# A minibinder for a MoaD/ThiS family protein

The surface to be covered on this target, a MoaD/ThiS family protein from a Chloroflexota bacterium, consists mostly of strands and loops. The strands present histidines and aromatic rings, while a long loop is rich in tyrosine, proline and glycine.

Target sequence: MSISLHLYGTIAQHAGGKHIATLTIPLEGTTTVRELLARFSIPPEETGLVFINAVLHDLPGLHLSLDDPVHDGDHVGIFAADYVWPYQYRGGAPMSSKLAAYTQTHDYLRHRPREAQ

Starting binder, 84 residues: GEEEKKKFKKIEKELKEVGKEYNAKLKPSLKRDKNGKPYVDVLAEFRRKNGKLLRIRLLYPLYSEEDKEPVPIKELLKDFLDNQ

The two are predicted to dock like this:
Amino acid sequence: MSISLHLYGTIAQHAGGKHIATLTIPLEGTTTVRELLARFSIPPEETGLVFINAVLHDLPGLHLSLDDPVHDGDHVGIFAADYVWPYQYRGGAPMSSKLAAYTQTHDYLRHRPREAQ
Amino acid sequence: GEEEKKKFKKIEKELKEVGKEYNAKLKPSLKRDKNGKPYVDVLAEFRRKNGKLLRIRLLYPLYSEEDKEPVPIKELLKDFLDNQ
Repeated sequence: MSISLHLYGTIAQHAGGKHIATLTIPLEGTTTVRELLARFSIPPEETGLVFINAVLHDLPGLHLSLDDPVHDGDHVGIFAADYVWPYQYRGGAPMSSKLAAYTQTHDYLRHRPREAQ
Repeated sequence: GEEEKKKFKKIEKELKEVGKEYNAKLKPSLKRDKNGKPYVDVLAEFRRKNGKLLRIRLLYPLYSEEDKEPVPIKELLKDFLDNQ
């Protein structure tokens, strides 16, 4: 059992990359995004976008994905918070149920991230 | 500076090639944050594997803070696009 993990930006340094780390990670039982980050000593506050199987699970500053499960064969992409600020077209990226619900009840997508502060 | 403009011109050329390869509209622009640090703002529009259109704005520092080397924006963007 394994997943494909892609780390983008400065967080890649936790896994021996400089700006990108691409890894195959063995799984033993149930693993969450939180536990995956803990394996590499990545503080959650350093992460932004999280994609699992091309579904958006998290946005910078939210950290809603930490208890989301990852499974055998999953493709996980995690961005450093400093490298990426998404501006998404309405109806663009598919979202996890939790993120979709959050964005319907909060104005996150109207809150523009500051340019590289 | 002139070095920043030269590097940005290279990135523009690289992202034009990436746009052709991925059938994506990629519009990079060089900007500075409030501390004067240069970054590249990439407005990307492309069709995902499921056929759905995605528009996203990706901000990449031009240089790494740790080693002052150029951030490999082409490689980062291509890996991201390959996994959408």

All structures and outcomes described here come from computation, not from experiment. Each round makes substitutions in the binder, working from the best design so far. The starting design cannot be placed reliably on the target, so its contacts are unknown.

## Round 1: Leu59Val, Ser64Tyr, Gln84Leu

Leu59 in the binder's third strand becomes a smaller valine, while loop residues Ser64 and Gln84 become tyrosine and leucine. If the binder takes on these substitutions, its engagement with the target will likely be impaired. Its placement stays uncertain, leaving no contacts to interpret.

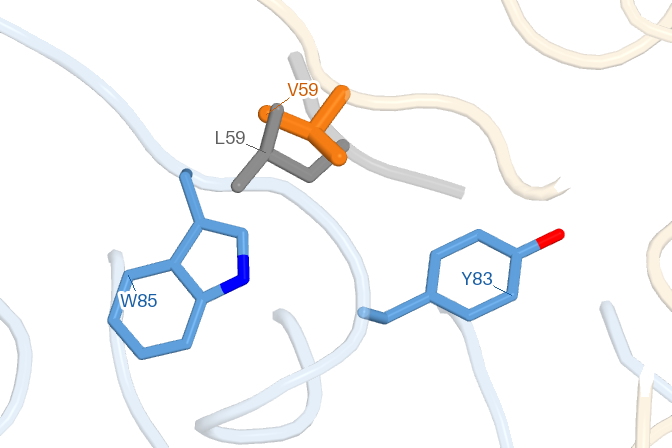
Leu59Val near target Tyr83 and Trp85, with the old side chain gray, the new one orange and target residues blue. In every panel, a dashed line is a polar contact in that particular model; the text goes by what most predictions agree on, which may be fewer bonds.

## Round 2: Tyr39Phe, Ile56Tyr, Asp79Glu

Tyr39Phe removes a hydroxyl from the binder's second strand, Ile56Tyr adds a ring to the third, and Asp79Glu lengthens an acid in the second helix. The predicted grip loosens, and no dependable binding mode emerges.

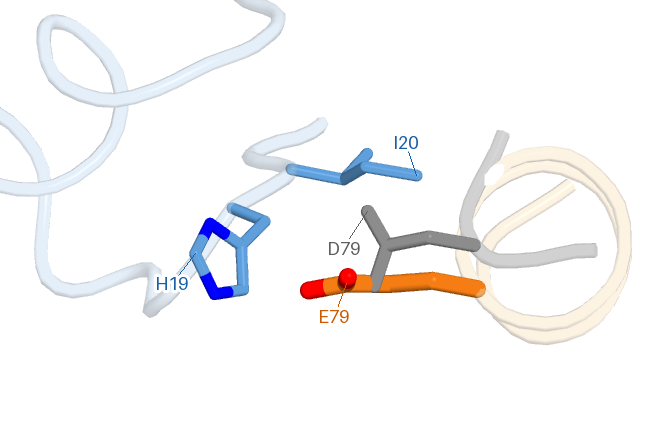
Asp79Glu near target His19 and Ile20, with the old binder laid onto the new pose.

## Round 3: Lys52Arg, Ile56Glu, Asn83Arg

In the third strand, Lys52Arg keeps a positive charge and Ile56Glu adds a negative one, while Asn83Arg adds a positive charge to the second helix. Computed affinity stands below that of the starting design. The model is too uncertain to say why.

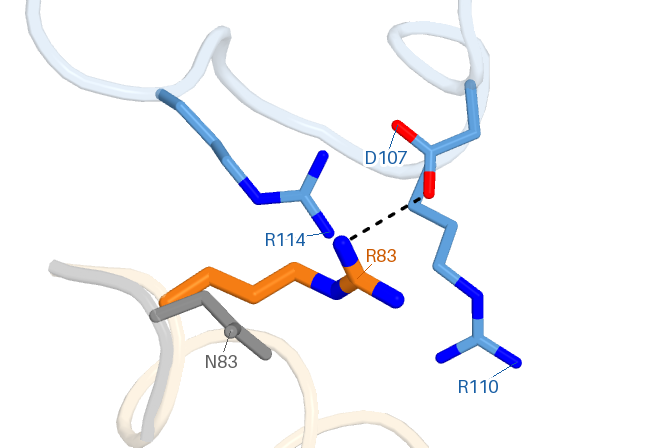
Asn83Arg near target Asp107, Arg110 and Arg114, with the old binder laid onto the new pose.

## Round 4: Lys52Pro, Leu59Val, Phe80Asp

Lys52Pro and Leu59Val alter the third strand, and Phe80Asp exchanges a ring for an acid in the second helix. The modelled bond with the target is weaker than in the starting design. Contacts remain unresolved, though proline, lacking an amide hydrogen, could disturb the strand.

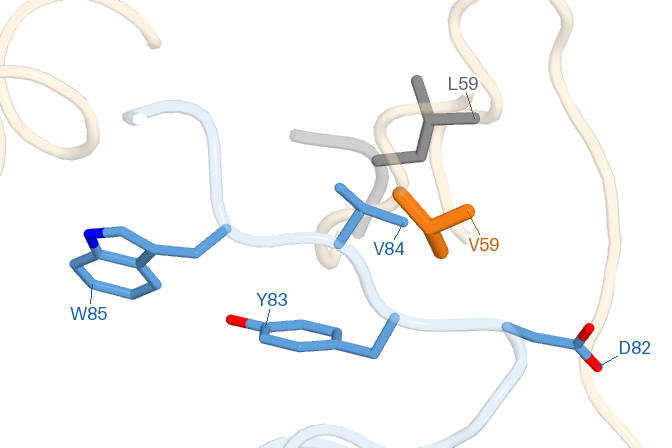
Leu59Val near target Asp82, Tyr83, Val84 and Trp85.

## Round 5: Arg57Tyr, Glu75Asp, Phe80Pro

Arg57Tyr makes a third-strand position aromatic, while Glu75Asp and Phe80Pro alter the second helix. Predicted affinity goes down. The binder still finds no settled position, and proline may distort its helix.

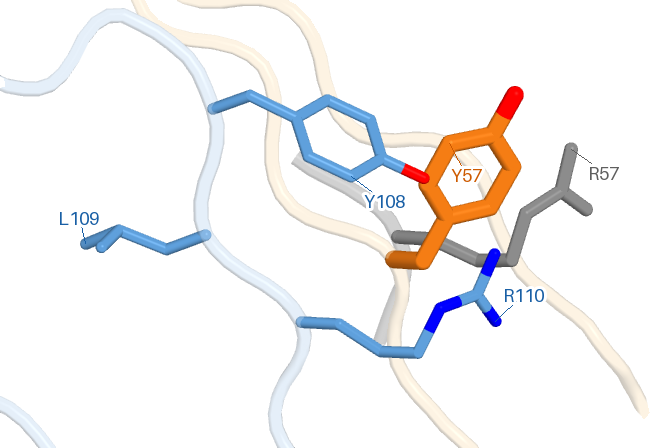
Arg57Tyr near target Tyr108, Leu109 and Arg110, with the old binder laid onto the new pose.

## Round 6: Pro72Asp

A rigid proline in a binder loop becomes a more flexible, charged aspartate. With this substitution, engagement will likely be impaired. The loop may benefit from stiffness, but there is no trustworthy complex to confirm it. The starting design remains the best so far.

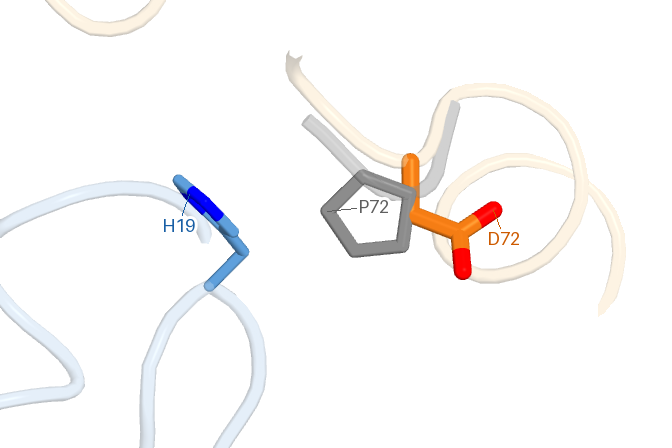
Pro72Asp near target His19.

## Round 7: Leu76Ile

Leu76 in the binder's second helix becomes its isomer, which branches closer to the backbone. The predicted grip tightens, and the substitution is carried forward.

The binder now has a well-defined position, with its Ile76 against target Tyr8, Ile20 and Tyr83. Since size and hydrophobicity hardly change, a better fit of shape to this nonpolar patch is the likely reason.

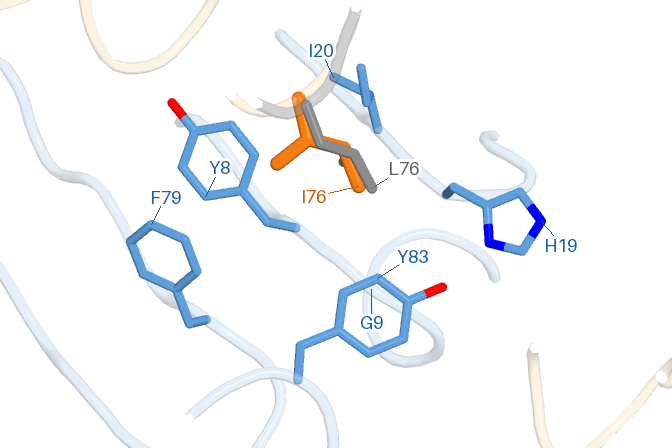
Leu76Ile among target Tyr8, Ile20, Phe79 and Tyr83.

## Round 8: Tyr39Glu, Leu54Phe, Ile56Val

Binder Tyr39, which has no lasting target contact, becomes glutamate. Leu54, resting on target Ala93, becomes phenylalanine, and Ile56, on target Tyr89, becomes valine. Expected affinity stands about level with that of the best design so far, and the set is not kept.

Phe54 reaches target Phe51, Ala54, Ala93 and Pro94, whereas Val56 only grazes target Gln88. Glu39 finds no partner, and binder Ser64 gains a hydrogen bond to target Tyr83. Gains and losses may cancel.

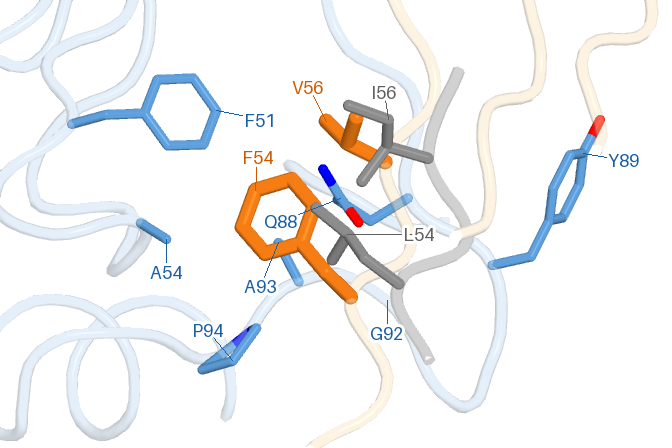
Leu54Phe and Ile56Val near target Phe51, Ala54, Gln88, Tyr89, Ala93 and Pro94.

## Round 9: Asp79Glu

Binder Asp79, which hydrogen-bonds to target His6, Tyr8 and Thr22 and leans on the Tyr8 ring, is lengthened by a methylene. The modelled bond with the target is far weaker than in the best design so far.

The binder loses its defined position. The charge is unchanged, so this polar cluster probably requires the carboxylate at aspartate's shorter reach.

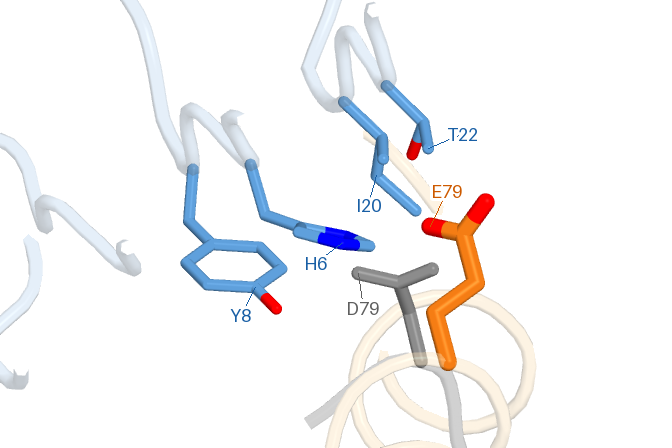
Asp79Glu near target His6, Tyr8, Ile20 and Thr22, with the variant laid onto the earlier design's pose.

## Round 10: Lys7Val, Leu54Phe, Asn83Gln

Binder Lys7, with no persistent contact, becomes valine, and Leu54, on target Ala93, becomes phenylalanine. Asn83, hydrogen-bonded to target His6 and His75, becomes glutamine. Predicted affinity goes up, and all three are kept.

Phe54 lies across target Gly92, Ala93 and Pro94. Gln83 keeps the His75 hydrogen bond but only rests against His6. Binder Leu43 and Arg55 meet target Tyr89, and binder Leu59 gains a backbone hydrogen bond with target Val84, although binder Arg48 leaves target Ala54. Closer seating along the long loop may explain the gain, but no single substitution can be credited.

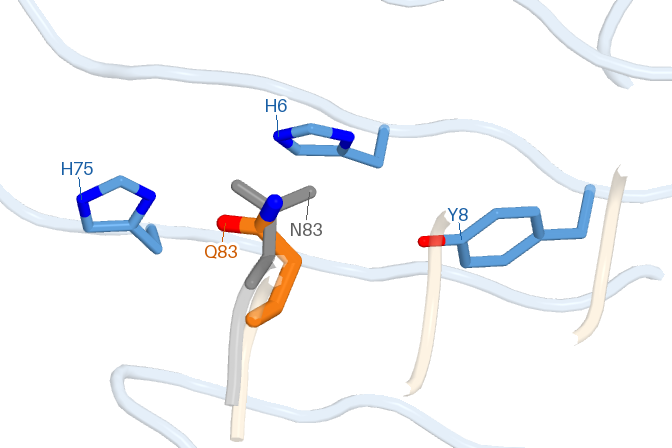
Asn83Gln near target His6, Tyr8 and His75.

## Round 11: Gln83His

Binder Gln83, touching target His6 and hydrogen-bonded to His75, becomes histidine. If the binder takes on this ring, its engagement will likely be enhanced, so it is carried forward.

His83 lies against both target histidines, suggesting that ring packing outweighs the lost hydrogen bond. Binder Arg57 also meets target Pro86, and binder Tyr60 replaces Val71 against target Tyr83.

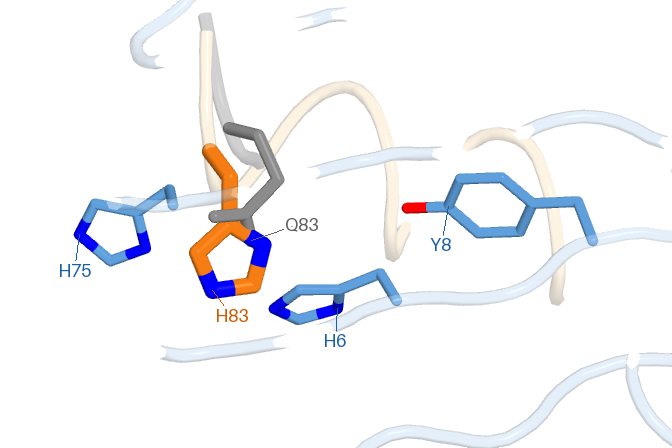
Gln83His near target His6, Tyr8 and His75.

## Round 12: Arg55Gly, Glu75Asp, Phe80Tyr

Binder Arg55, whose backbone pairs with that of target Ala93, becomes glycine. Glu75, grazing target Ile20, becomes aspartate, and Phe80, against target Tyr8, Phe51 and Phe79, becomes tyrosine. The computed grip loosens sharply.

Gly55 pairs with target Arg90 instead, binder Arg57 pairs with target Tyr87, and Tyr80 loses target Tyr8. Asp75 still grazes Ile20. The third strand appears to slip along the target's loop, perhaps because glycine is so flexible, though the added hydroxyl may also cost something.

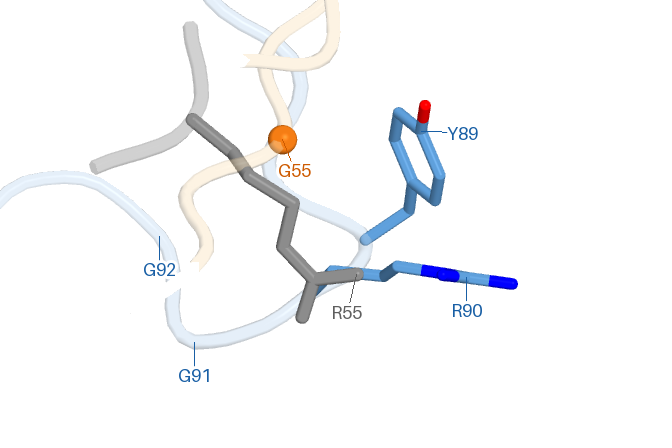
Arg55Gly near target Tyr89, Arg90, Gly91 and Gly92.

## Round 13: Ile11Val

Ile11 in the binder's first helix, which makes no regular target contact, is shortened to valine. Predicted affinity stands below that of the best design so far.

Val11 also stays clear of the target. Binder Tyr39 and Asp79 gain packing against target Pro113 and His6 respectively, while binder Asp67 loses its packing against target Lys18. These shifts do not explain the decline.

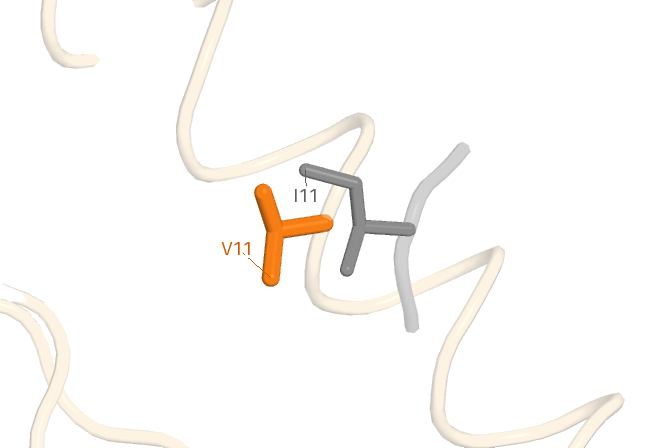
Ile11Val, with no target residue close enough to be drawn.

## Round 14: Arg55Lys

Binder Arg55, hydrogen-bonded through its backbone to target Ala93, becomes lysine. The modelled bond with the target is weaker than in the best design so far.

Lys55 loses that pairing and merely brushes target Tyr89, Gly91, Gly92 and Ala93. Positive charge alone seems insufficient, and arginine's flat guanidinium group may help seat the strand in a way that neither lysine nor glycine can.

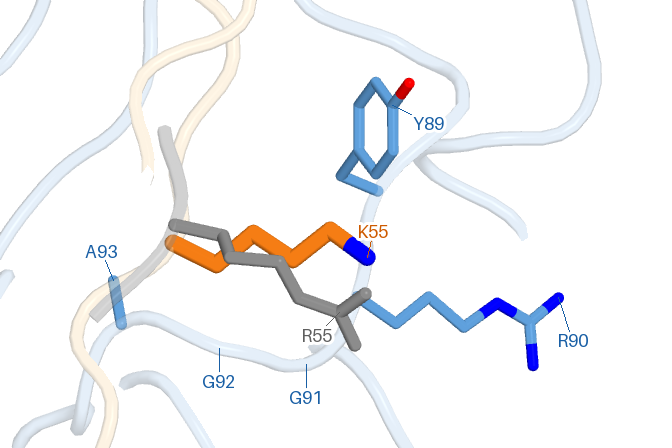
Arg55Lys beside target residues Tyr89 through Ala93.

## Round 15: Lys34Glu, Phe54Lys, Gln84Asn

Binder Lys34, in a loop without lasting contacts, becomes glutamate. Phe54, on target Ala93 and Pro94, becomes lysine, and Gln84, on target Ala54, becomes asparagine. Predicted affinity goes down steeply.

The complex can no longer be modelled with confidence. Placing a charge against the nonpolar Ala93 and Pro94 is a plausible cause, though it is not tested alone.

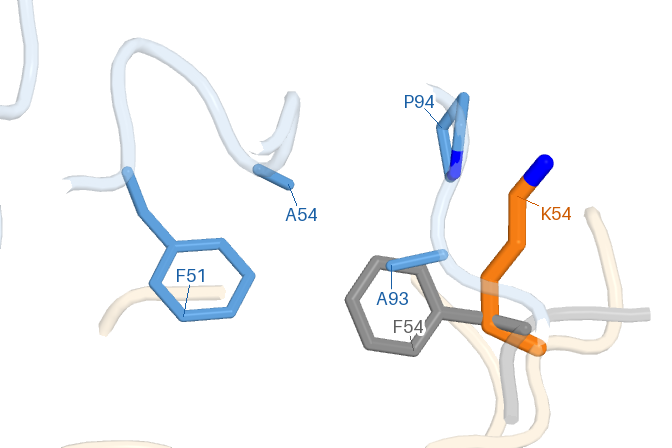
Phe54Lys near target Phe51, Ala54, Ala93 and Pro94.

## Round 16: Ile11Val, Asn23Glu, Tyr60Leu

Binder Ile11 and Asn23, neither in regular contact, become valine and glutamate, while Tyr60, against target Tyr83, becomes leucine. With these substitutions, engagement will likely be greatly enhanced, and all three are kept.

Leu60 still meets Tyr83, and binder Lys37 gains a salt bridge to target Asp82. Binder Ile56 and Asp67 lose packing against target Phe51 and Lys18 respectively. Ile11Val was unfavorable alone, so the benefit probably comes from the other two or from the combination. The smaller leucine might let the salt bridge close.

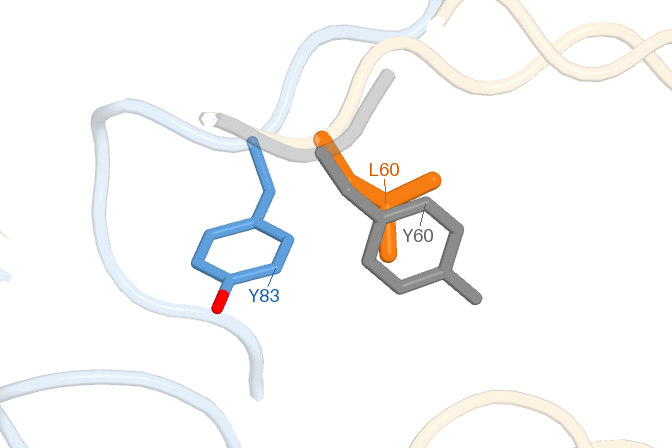
Tyr60Leu beside target Tyr83.

## Round 17: Arg57Leu, Leu59Met, Asp79Thr

Binder Arg57, lying on target Pro86 and Tyr89, becomes leucine. Leu59, backbone-paired with target Val84 and touching Pro86, becomes methionine. Asp79, hydrogen-bonded to target His6 and Tyr8, becomes threonine. The predicted grip loosens greatly.

Leu57 and Met59 shift onto target Trp85, and the backbone pairing and the Lys37 salt bridge disappear. Thr79 touches target His6, Tyr8 and Ile20 without hydrogen bonding. The new packing apparently cannot replace the lost polar interactions.

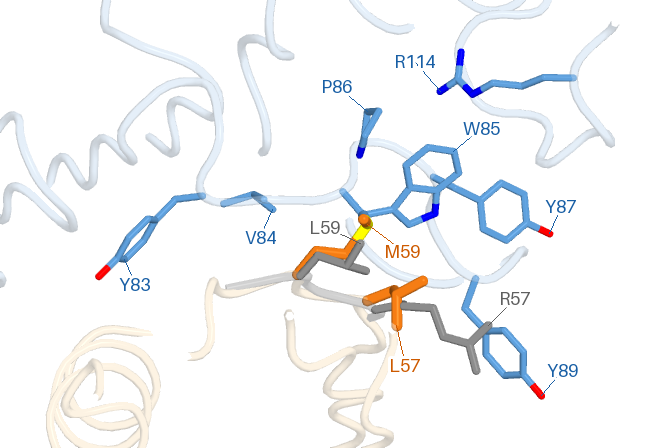
Leu59Met and Arg57Leu near target Val84, Trp85, Pro86 and Tyr89.

## Round 18: Phe54Lys, Ile56Met, Ser64Pro

Binder Phe54, on target Ala93 and Pro94, becomes lysine, and Ile56, on target Trp85, becomes methionine. Ser64, skimming target Thr10 and His19, becomes proline. Computed affinity stands far below that of the best design so far.

The binder sits differently, and none of the new residues holds a contact. Lysine at position 54 is again a suspect, although again it does not come alone.

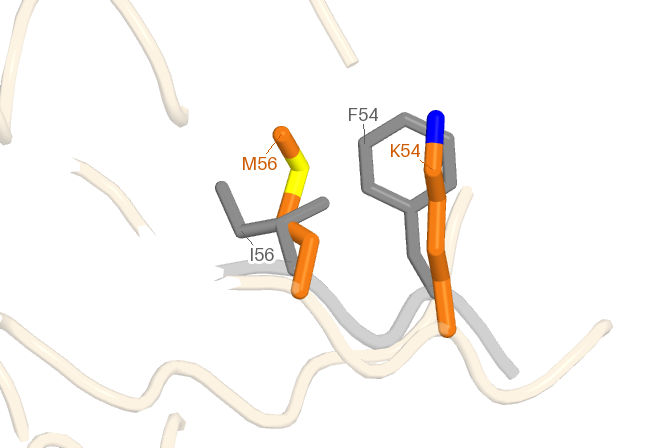
Phe54Lys and Ile56Met, with the old binder laid onto the new pose and no target residue close enough to be drawn.

## The resulting design

The best design overall comes from round 16 and is predicted to bind far better than the start. It carries Lys7Val, Ile11Val, Asn23Glu, Leu54Phe, Tyr60Leu, Leu76Ile and Asn83His.

Final sequence: GEEEKKVFKKVEKELKEVGKEYEAKLKPSLKRDKNGKPYVDVLAEFRRKNGKLFRIRLLLPLYSEEDKEPVPIKEILKDFLDHQ

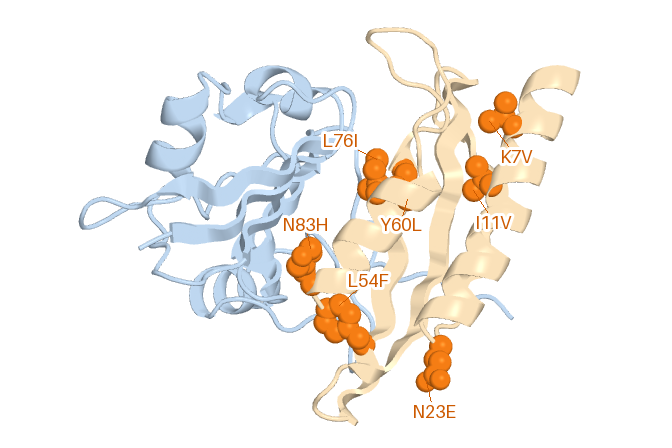
The whole final complex, with the target pale blue, the binder pale orange and side chains that differ from the start as orange spheres.

## What this target wants from a binder

In the binder's second helix, the predictions favor closely fitted side chains: isoleucine at 76 against target Tyr8 and Tyr83, a short acid at 79 bonding to target His6 and Tyr8, and histidine at 83 against target His6 and His75. Single substitutions support each choice. Binder Phe80 adds aromatic contact with target Phe51 and Phe79.

They also favor a third strand laid along the target's long loop, with arginine at 55 and the backbone of Leu59 paired with target Val84. Evidence from combined substitutions points to phenylalanine at 54 over target Ala93 and Pro94, arginine at 57 over target Pro86 and Tyr89, and aliphatic residues at 56 and 60 against target Trp85 and Tyr83 respectively. Salt bridges complete the modelled interface, from binder Lys37 to target Asp82 and from binder Asp67 and Glu69 to target Lys18.

The predictions disfavor glutamate at 79 and lysine at 55, conservative as both appear. Less directly, they argue against lysine at 54, glycine at 55, threonine at 79 and replacing Phe80.